Q: The target is a DUF3108 domain-containing protein from Sulfurimonas: MDYVGELSLFGKIADAEITYANNGQEYNITIIGTGSGIVGALTNHKKYVMQSIGQVKDGVLIPQKYINSEYAQDFKKIKTYTFDYAKNKTYVSEYKKERVETSTFNLIRVCYDTSYEDVETNKKEVLDTIFGDDMISMFFNKKNNLLSMKKNELKRMTALGSKDTQEGVIVKHIKHEEDKYIYTVSVEKDYLSGGSNDATFILDADNILQESRIDGILFFGNARVRRVK

The starting design is a 91-residue minibinder: MSREEKEELARQLMQALRQIKRFRAGPLGMFFDIVGELSKPLARRIFRALFGDNEEADELHRTFVRLWRDDSDDDDIDRFEEILLRRVRRR

Co-folded model of the target and the binder:
């Protein structure tokens, strides 16, 4: 599945590909995103890779590993979550490598000298919990059954969030027109505080995202992610 | 630009940062990571318009980029906005 990301004031700024592999016993969902056009040049073709990997039981996804990666010429970051259901623990590791510019004053020449240094970090943490879904599996998981929602029905979905805590979204089914299932999706924290940061999601009859929209982003206009293949 | 116009531009930039970071936390996180890469050169242009092409503008830009890349919280962003507005008001 191929997608483009657009900003109304900038045109196309991103390309993404979603690959879904499920043999009834194991699954692997991979999302690859890159900046395109002027954004590609500005970011030195920075690449984002997200993976959800695990078992399938009675059609339900059971995540075992969730990986977020960023790659650029002078930057690499890989964050891995491994879910241990037997011990009810989540193992978190983060590897990061980045080039740091350092300027030092040269007392002899009375000027600043620039140097570069590669800095690597490894962080590990154990969380005393399991989340049930990651941000990818949450939307593909049969247990969340978005297509069966009645008009105006609300559903709370939860997953492992970027701050290593449970994150929730509130999904509202707005309407069904032909092969289009239209929802609003809000971050739960914003929804409960009365915020207006809703996204529109349009799914097809196969639970595949066709389009998502967010309006009113200062300086950038309206955002749209749409399927192209 | 008048001082009032400069203050409003600074507030709009900080609100844009907050919007993008909130959406980055949601289901379109990867797309908004990419949108964030556009915000860096935009912020640099805005700081130069506010303070001129000098070290103060460059320092503020580096702090903005750090707030974007780090797992900053709302207090960090609020504190930076307070500093930014105070510097705009001194002109």
């Amino acid at each position: 599945m191929d997608y483009v990301g657009e900003l109304s004031l900038f045109g196309k700024i991103a390309d993404a590909e979603i690959t879904y592999a499920n043999n009834g016993q194991e699954y692997n969902i991979t999302i690859i995103g890159t900046g395109s056009g002027i954004v590609g040049a500005l970011t030195n073709h920075k690449k984002y890779v997200m993976q959800s990997i695990g078992q399938v039981k009675d059609g339900v996804l059971i995540p075992q590993k969730y990986i977020n990666s960023e790659y650029a010429q002078d930057f690499k970051k890989i964050k891995t979550y491994t879910f241990d259901y037997a011990k009810n623990k989540t193992y978190v590791s983060e590897y990061k490598k980045e080039r740091v510019e350092t300027s030092t004053f040269n007392l002899i020449r009375v000027c600043y000298d620039t140097s570069y240094e590669d800095v690597e970090t490894n962080k590990k943490e154990v969380l005393d919990t399991i989340f049930g879904d990651d941000m990818i599996s949450m939307f593909f998981n049969k247990k969340n059954n978005l297509l069966s929602m009645k008009k105006n029905e609300l559903k709370r979905m939860t997953a492992l969030g970027s701050k290593d805590t449970q994150e929730g979204v509130i999904v509202k089914h707005i309407k069904h027109e032909e092969d289009k299932y239209i929802y609003t999706v809000s971050v739960e924290k914003d929804y409960l505080s009365g915020g207006s940061n809703d996204a529109t999601f349009i799914l097809d009859a196969d639970n595949i995202l066709q389009e998502s929209r967010i309006d009113g982003i200062l300086f950038f206009g309206n955002a749209r992610v749409r399927r192209v293949k | 630009m008048s001082r009032e116009e400069k203050e409003e531009l600074a507030r709009q930039l900080m609100q844009a940062l907050r919007q993008i970071k909130r959406f980055r936390a949601g289901p379109l996180g990867m797309f908004f990571d990419i949108v964030g890469e556009l915000s860096k050169p935009l912020a640099r242009r805005i700081f130069r318009a506010l303070f001129g092409d000098n070290e103060e503008a460059d320092e503020l830009h580096r702090t903005f980029v750090r707030l974007w890349r780090d797992d900053s919280d709302d207090d960090d962003i609020d504190r930076f906005e307070e500093i930014l507005l105070r510097r705009v008001r001194r002109r």

How does it sit?

A: All structures and binding outcomes here are computed, not measured. The binder's first helix lies along target Leu218 and Phe219, and the following loop meets target Phe201. Its second helix covers a largely hydrophobic surface including target Ile13, Tyr48 and Phe220.

Q: What does changing the binder's first helix with Gln12Arg do?

A: It is predicted to weaken binding greatly. Glutamine rests against target Phe219, whereas arginine moves to Leu218. Binder Leu9, Gln15 and Ala16 also lose contacts, suggesting that the longer side chain unsettles this helix.

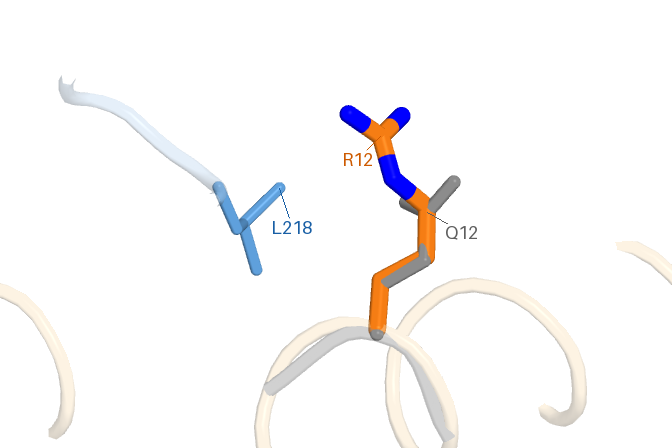
Gln12Arg beside target Leu218, with the old side chain gray, the new one orange and the target blue. Dashes in these pictures mark polar contacts in a single prediction; a bond that most other predictions lack is treated as absent in the text.

Q: And Glu37Met, in the second helix?

A: Predicted affinity is lower. Methionine still touches target Thr43 and adds target Leu42, but cannot form glutamate's salt bridge to target Lys46, which may explain the cost.

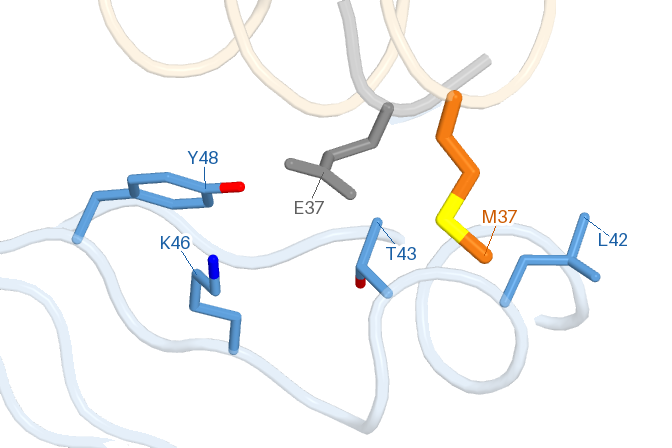
Glu37Met with target Leu42, Thr43, Lys46 and Tyr48.

Q: What about Arg22Ser in the first helix, with Leu28Ile in the following loop?

A: This candidate is much less likely to bind, by the model. Position 22 only grazes the target either way. Leu28 nestles against target Phe201, Ser212 and Ile214, which isoleucine, branching nearer the backbone, scarcely reaches. Shape may matter, though neither change is isolated.

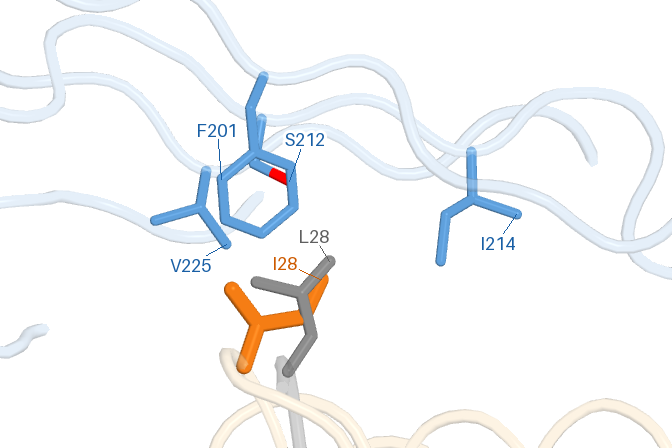
Leu28Ile with target Phe201, Ser212 and Ile214.

Q: How does Ala25Lys fare, at the end of the first helix?

A: It is predicted to improve binding and becomes the running best. Alanine only brushes target Met135, while lysine reaches target Glu167. Their opposite charges may help, though no salt bridge appears.

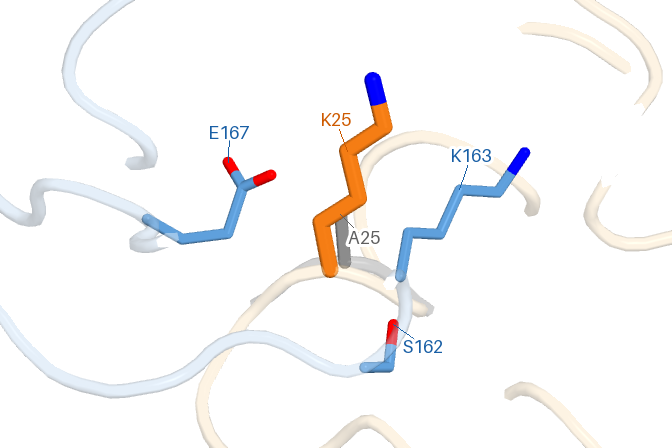
Ala25Lys with target Ser162, Lys163 and Glu167.

Q: Building on that, what of Leu13Lys and Glu37Asp, in the first and second helices?

A: Predicted affinity is far lower. Previously, Leu13 touched target Phe219 and Glu37 touched target Thr43. Now the binder cannot be placed reliably, so contacts cannot show which change is responsible.

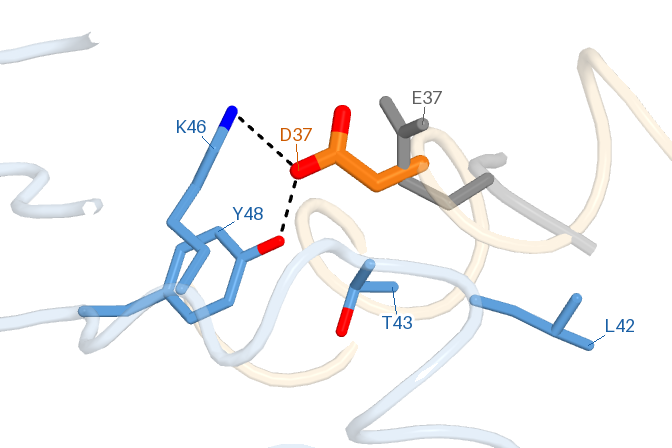
Glu37Asp with target Leu42, Thr43, Lys46 and Tyr48.

Q: And Leu9Ile, in the first helix?

A: That is predicted to impair binding. Leucine lies against target Phe219, but isoleucine hardly meets it, and binder Ala16 loses that ring too. The altered branching seems to fit less well.

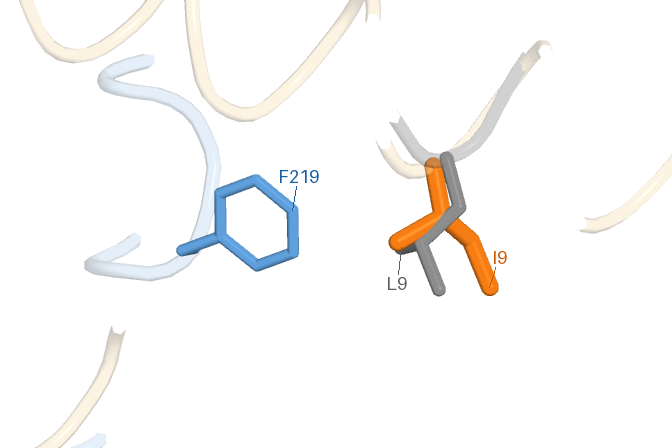
Leu9Ile beside target Phe219.

Q: What happens with Gln19Arg in the first helix and Phe32Tyr in the second?

A: Binding is predicted to weaken sharply. Gln19 hydrogen-bonds to the target backbone at Gly216 and Leu218, whereas arginine bonds at Asp215 and Gly216. The more polar Tyr32 keeps target Ile214 but loses Ile217. The binder shifts, and either change could be the cause.

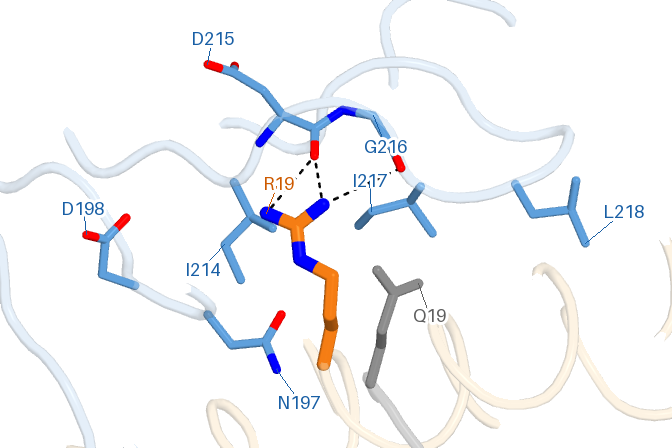
Gln19Arg with target Asn197, Asp215, Gly216 and Leu218.

Q: How about Leu38Tyr in the second helix, with Asp70Gln in a later loop?

A: By the model, the pair is far less likely to bind. Leu38 had contacted target Ile13 and Phe220, and Asp70 formed a salt bridge with target Lys77. Added bulk or lost charge could matter, but no dependable arrangement emerges to check.

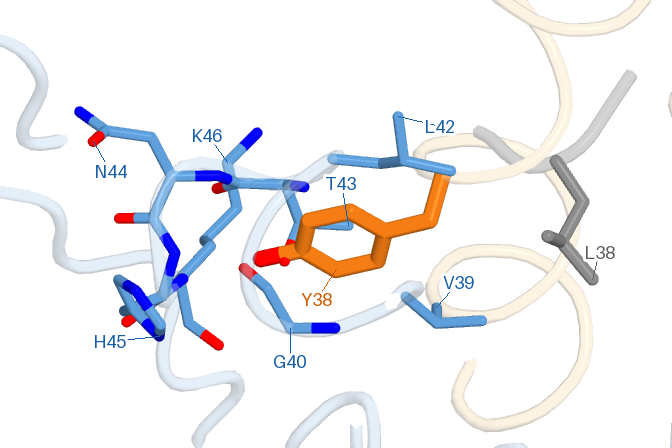
Leu38Tyr overlaid on the earlier pose, near target Val39, Leu42 and Thr43.

Q: And Leu28Phe in the loop, with Leu42Tyr in the second helix?

A: These are predicted to impair binding severely. Binder Leu28 sat against target Phe201, Ser212 and Ile214, and binder Leu42 against target Phe219 and Phe220. Larger rings may crowd these sites, although their placement is uncertain.

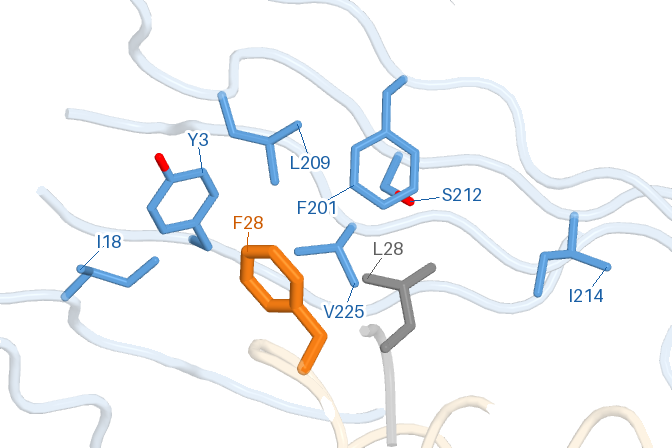
Leu28Phe with target Phe201, Leu209, Ser212 and Ile214.

Q: What does Phe23Gly do in the first helix?

A: Predicted affinity is lower. The ring covered target Asn197 and Ile214, while glycine makes no lasting contact and may also loosen the helix.

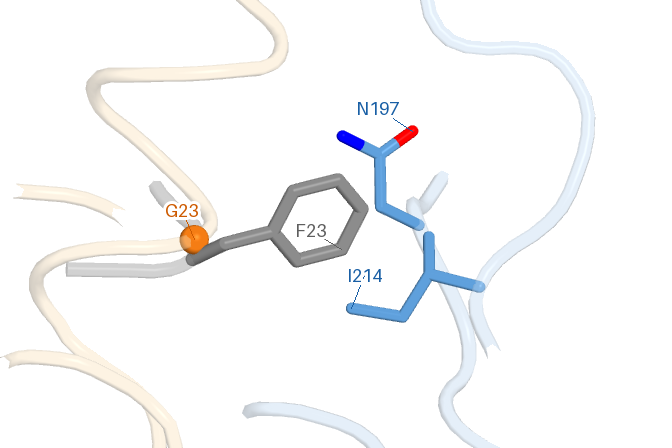
Phe23Gly with target Asn197 and Ile214.

Q: And Asp33Asn, in the second helix?

A: Predicted binding is essentially unchanged, so Asp33 stays. Both side chains touch target Tyr48, and removing the negative charge near target Glu70 brings no evident benefit.

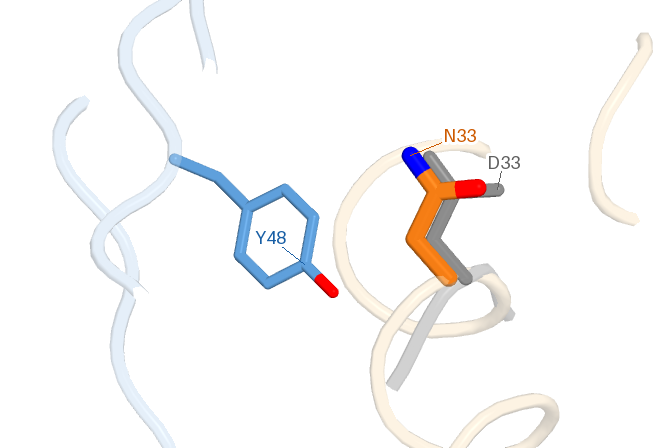
Asp33Asn beside target Tyr48.

Q: What about Gln12Tyr with Ala16Arg, both in the first helix?

A: Together they are predicted to weaken binding greatly. Both original residues leaned on target Phe219. Two bulky replacements might not fit there, but the modelled complex is too uncertain to tell.

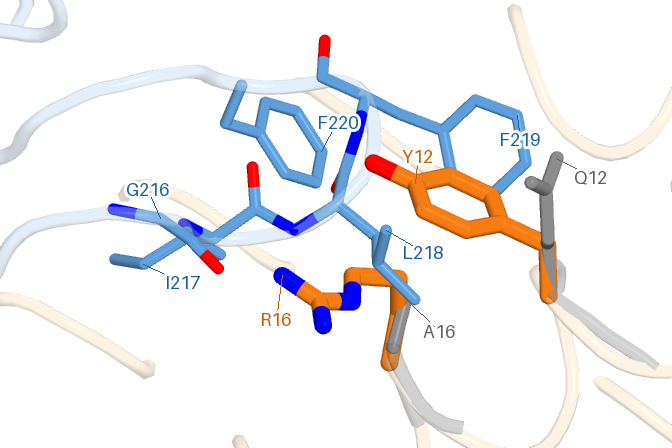
Gln12Tyr and Ala16Arg overlaid on the earlier pose, near target Leu218, Phe219 and Phe220.

Q: And the loop changes Gly26Ala and Arg69Leu?

A: The model makes this candidate much less likely to bind. Gly26 only skimmed target Met135 and Val187, as Arg69 did target Lys163. The candidate has no reliable placement, and those faint contacts do not explain why.

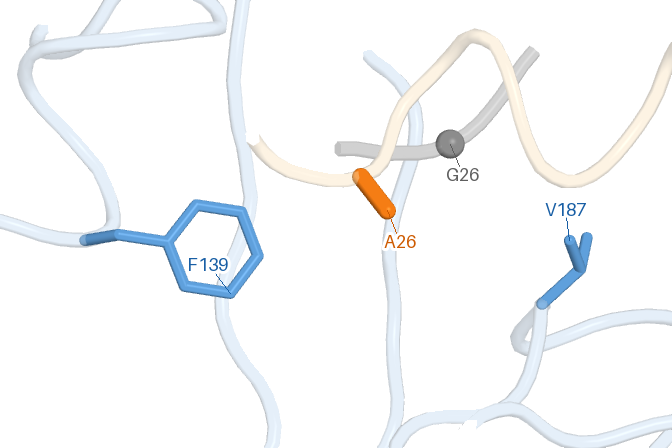
Gly26Ala with target Phe139 and Val187.

Q: How does His61Arg fare, in the third helix?

A: Predicted affinity stays about level, and the change is not kept. Neither residue holds a contact with the target, although some second-helix contacts rearrange.

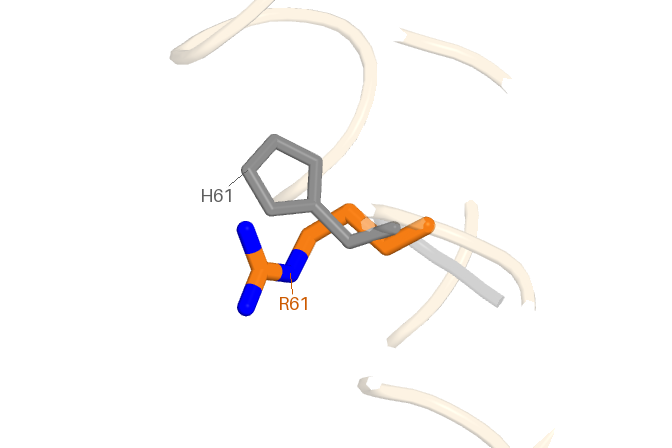
His61Arg, with no target residue close enough to draw.

Q: What of Lys25Glu in the first helix and Ile34Val in the second?

A: They are predicted to impair binding. Position 25 leaves target Glu167, possibly through charge repulsion, and hydrogen-bonds to Ser162 and Thr165. Val34 keeps target Tyr48 but trades target Thr34 and Gly35 for Ile13, Ala14 and Val39. Their separate effects are unknown.

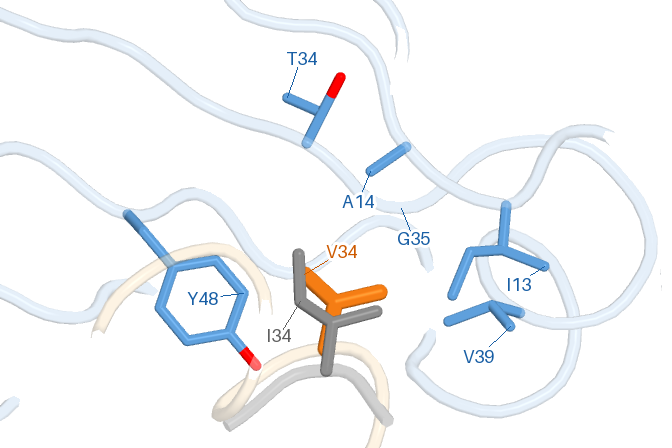
Ile34Val with target Ile13, Ala14, Val39 and Tyr48.

Q: And Ala16His with Phe23Leu, both in the first helix?

A: The pair is predicted to strengthen binding greatly and becomes the running best. Histidine keeps alanine's contact with target Phe219, adds Phe220 and hydrogen-bonds to the backbone of Leu218. Leu23 retains target Ile214 but gives up Asn197. A ring that both packs and hydrogen-bonds plausibly suits this site, but neither change can take sole credit.

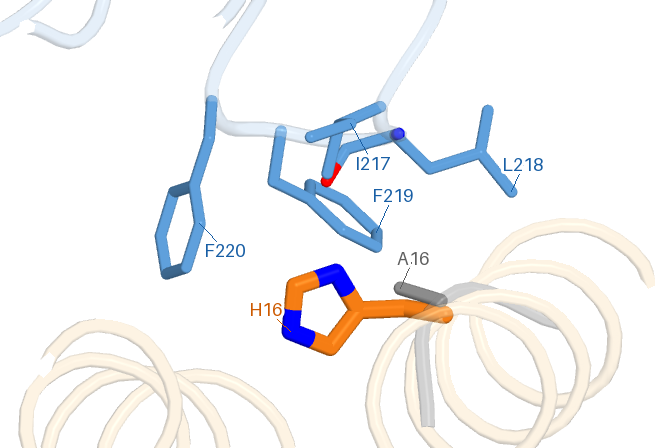
Ala16His with target Ile217, Leu218, Phe219 and Phe220.

Q: From there, what about Leu23Trp and Glu37Asp, in the first and second helices?

A: Predicted affinity is about the same, so neither is kept. Tryptophan extends beyond target Ile214 to Val187, Asn197, Asp198 and Ala199. Asp37 keeps target Thr43, adding a salt bridge to target Lys46 and a hydrogen bond to Tyr48. The added contacts do not explain the flat result.

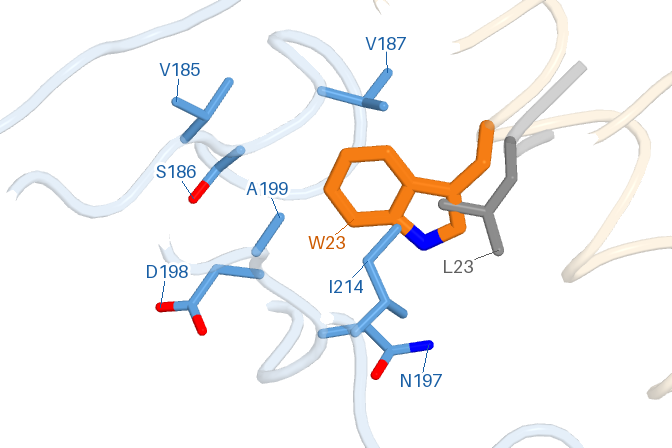
Leu23Trp with target Val187, Asn197, Ala199 and Ile214.

Q: Which design is best overall?

A: The one carrying Ala16His, Phe23Leu and Ala25Lys, with predicted affinity far higher than at the start: MSREEKEELARQLMQHLRQIKRLRKGPLGMFFDIVGELSKPLARRIFRALFGDNEEADELHRTFVRLWRDDSDDDDIDRFEEILLRRVRRR

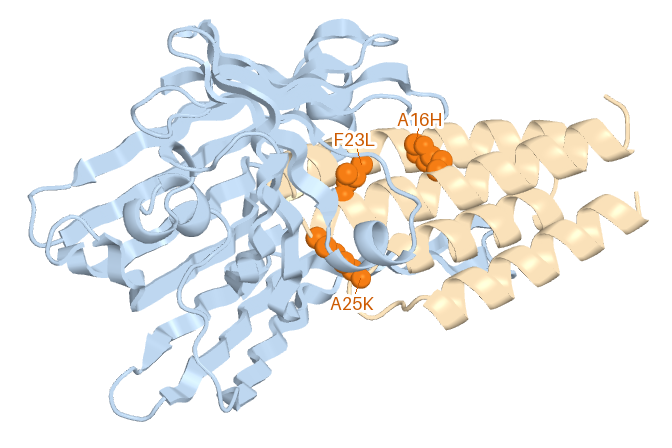
The final complex, target pale blue and binder pale orange, with Ala16His, Phe23Leu and Ala25Lys as orange spheres.

Q: What does this target want from a binder?

A: The predictions favor closely fitted hydrophobic packing, edged with hydrogen bonds. Binder Leu9, Gln12, His16 and Leu42 surround target Phe219, while binder His16 and Gln19 bond to the nearby target backbone. Binder Pro27, Leu28, Met30, Phe31, Phe32, Ile34, Val35 and Leu38 supply the broad nonpolar face.

They also favor lysine at binder position 25, a substantial hydrophobic side chain at 23, and an acid over methionine at 37. They disfavor isoleucine at 9, arginine at 12 and glycine at 23. Reshaping Leu28, enlarging binder Leu38 or Leu42, and placing arginine at 16 or 19 all look risky, though that evidence comes only from paired changes.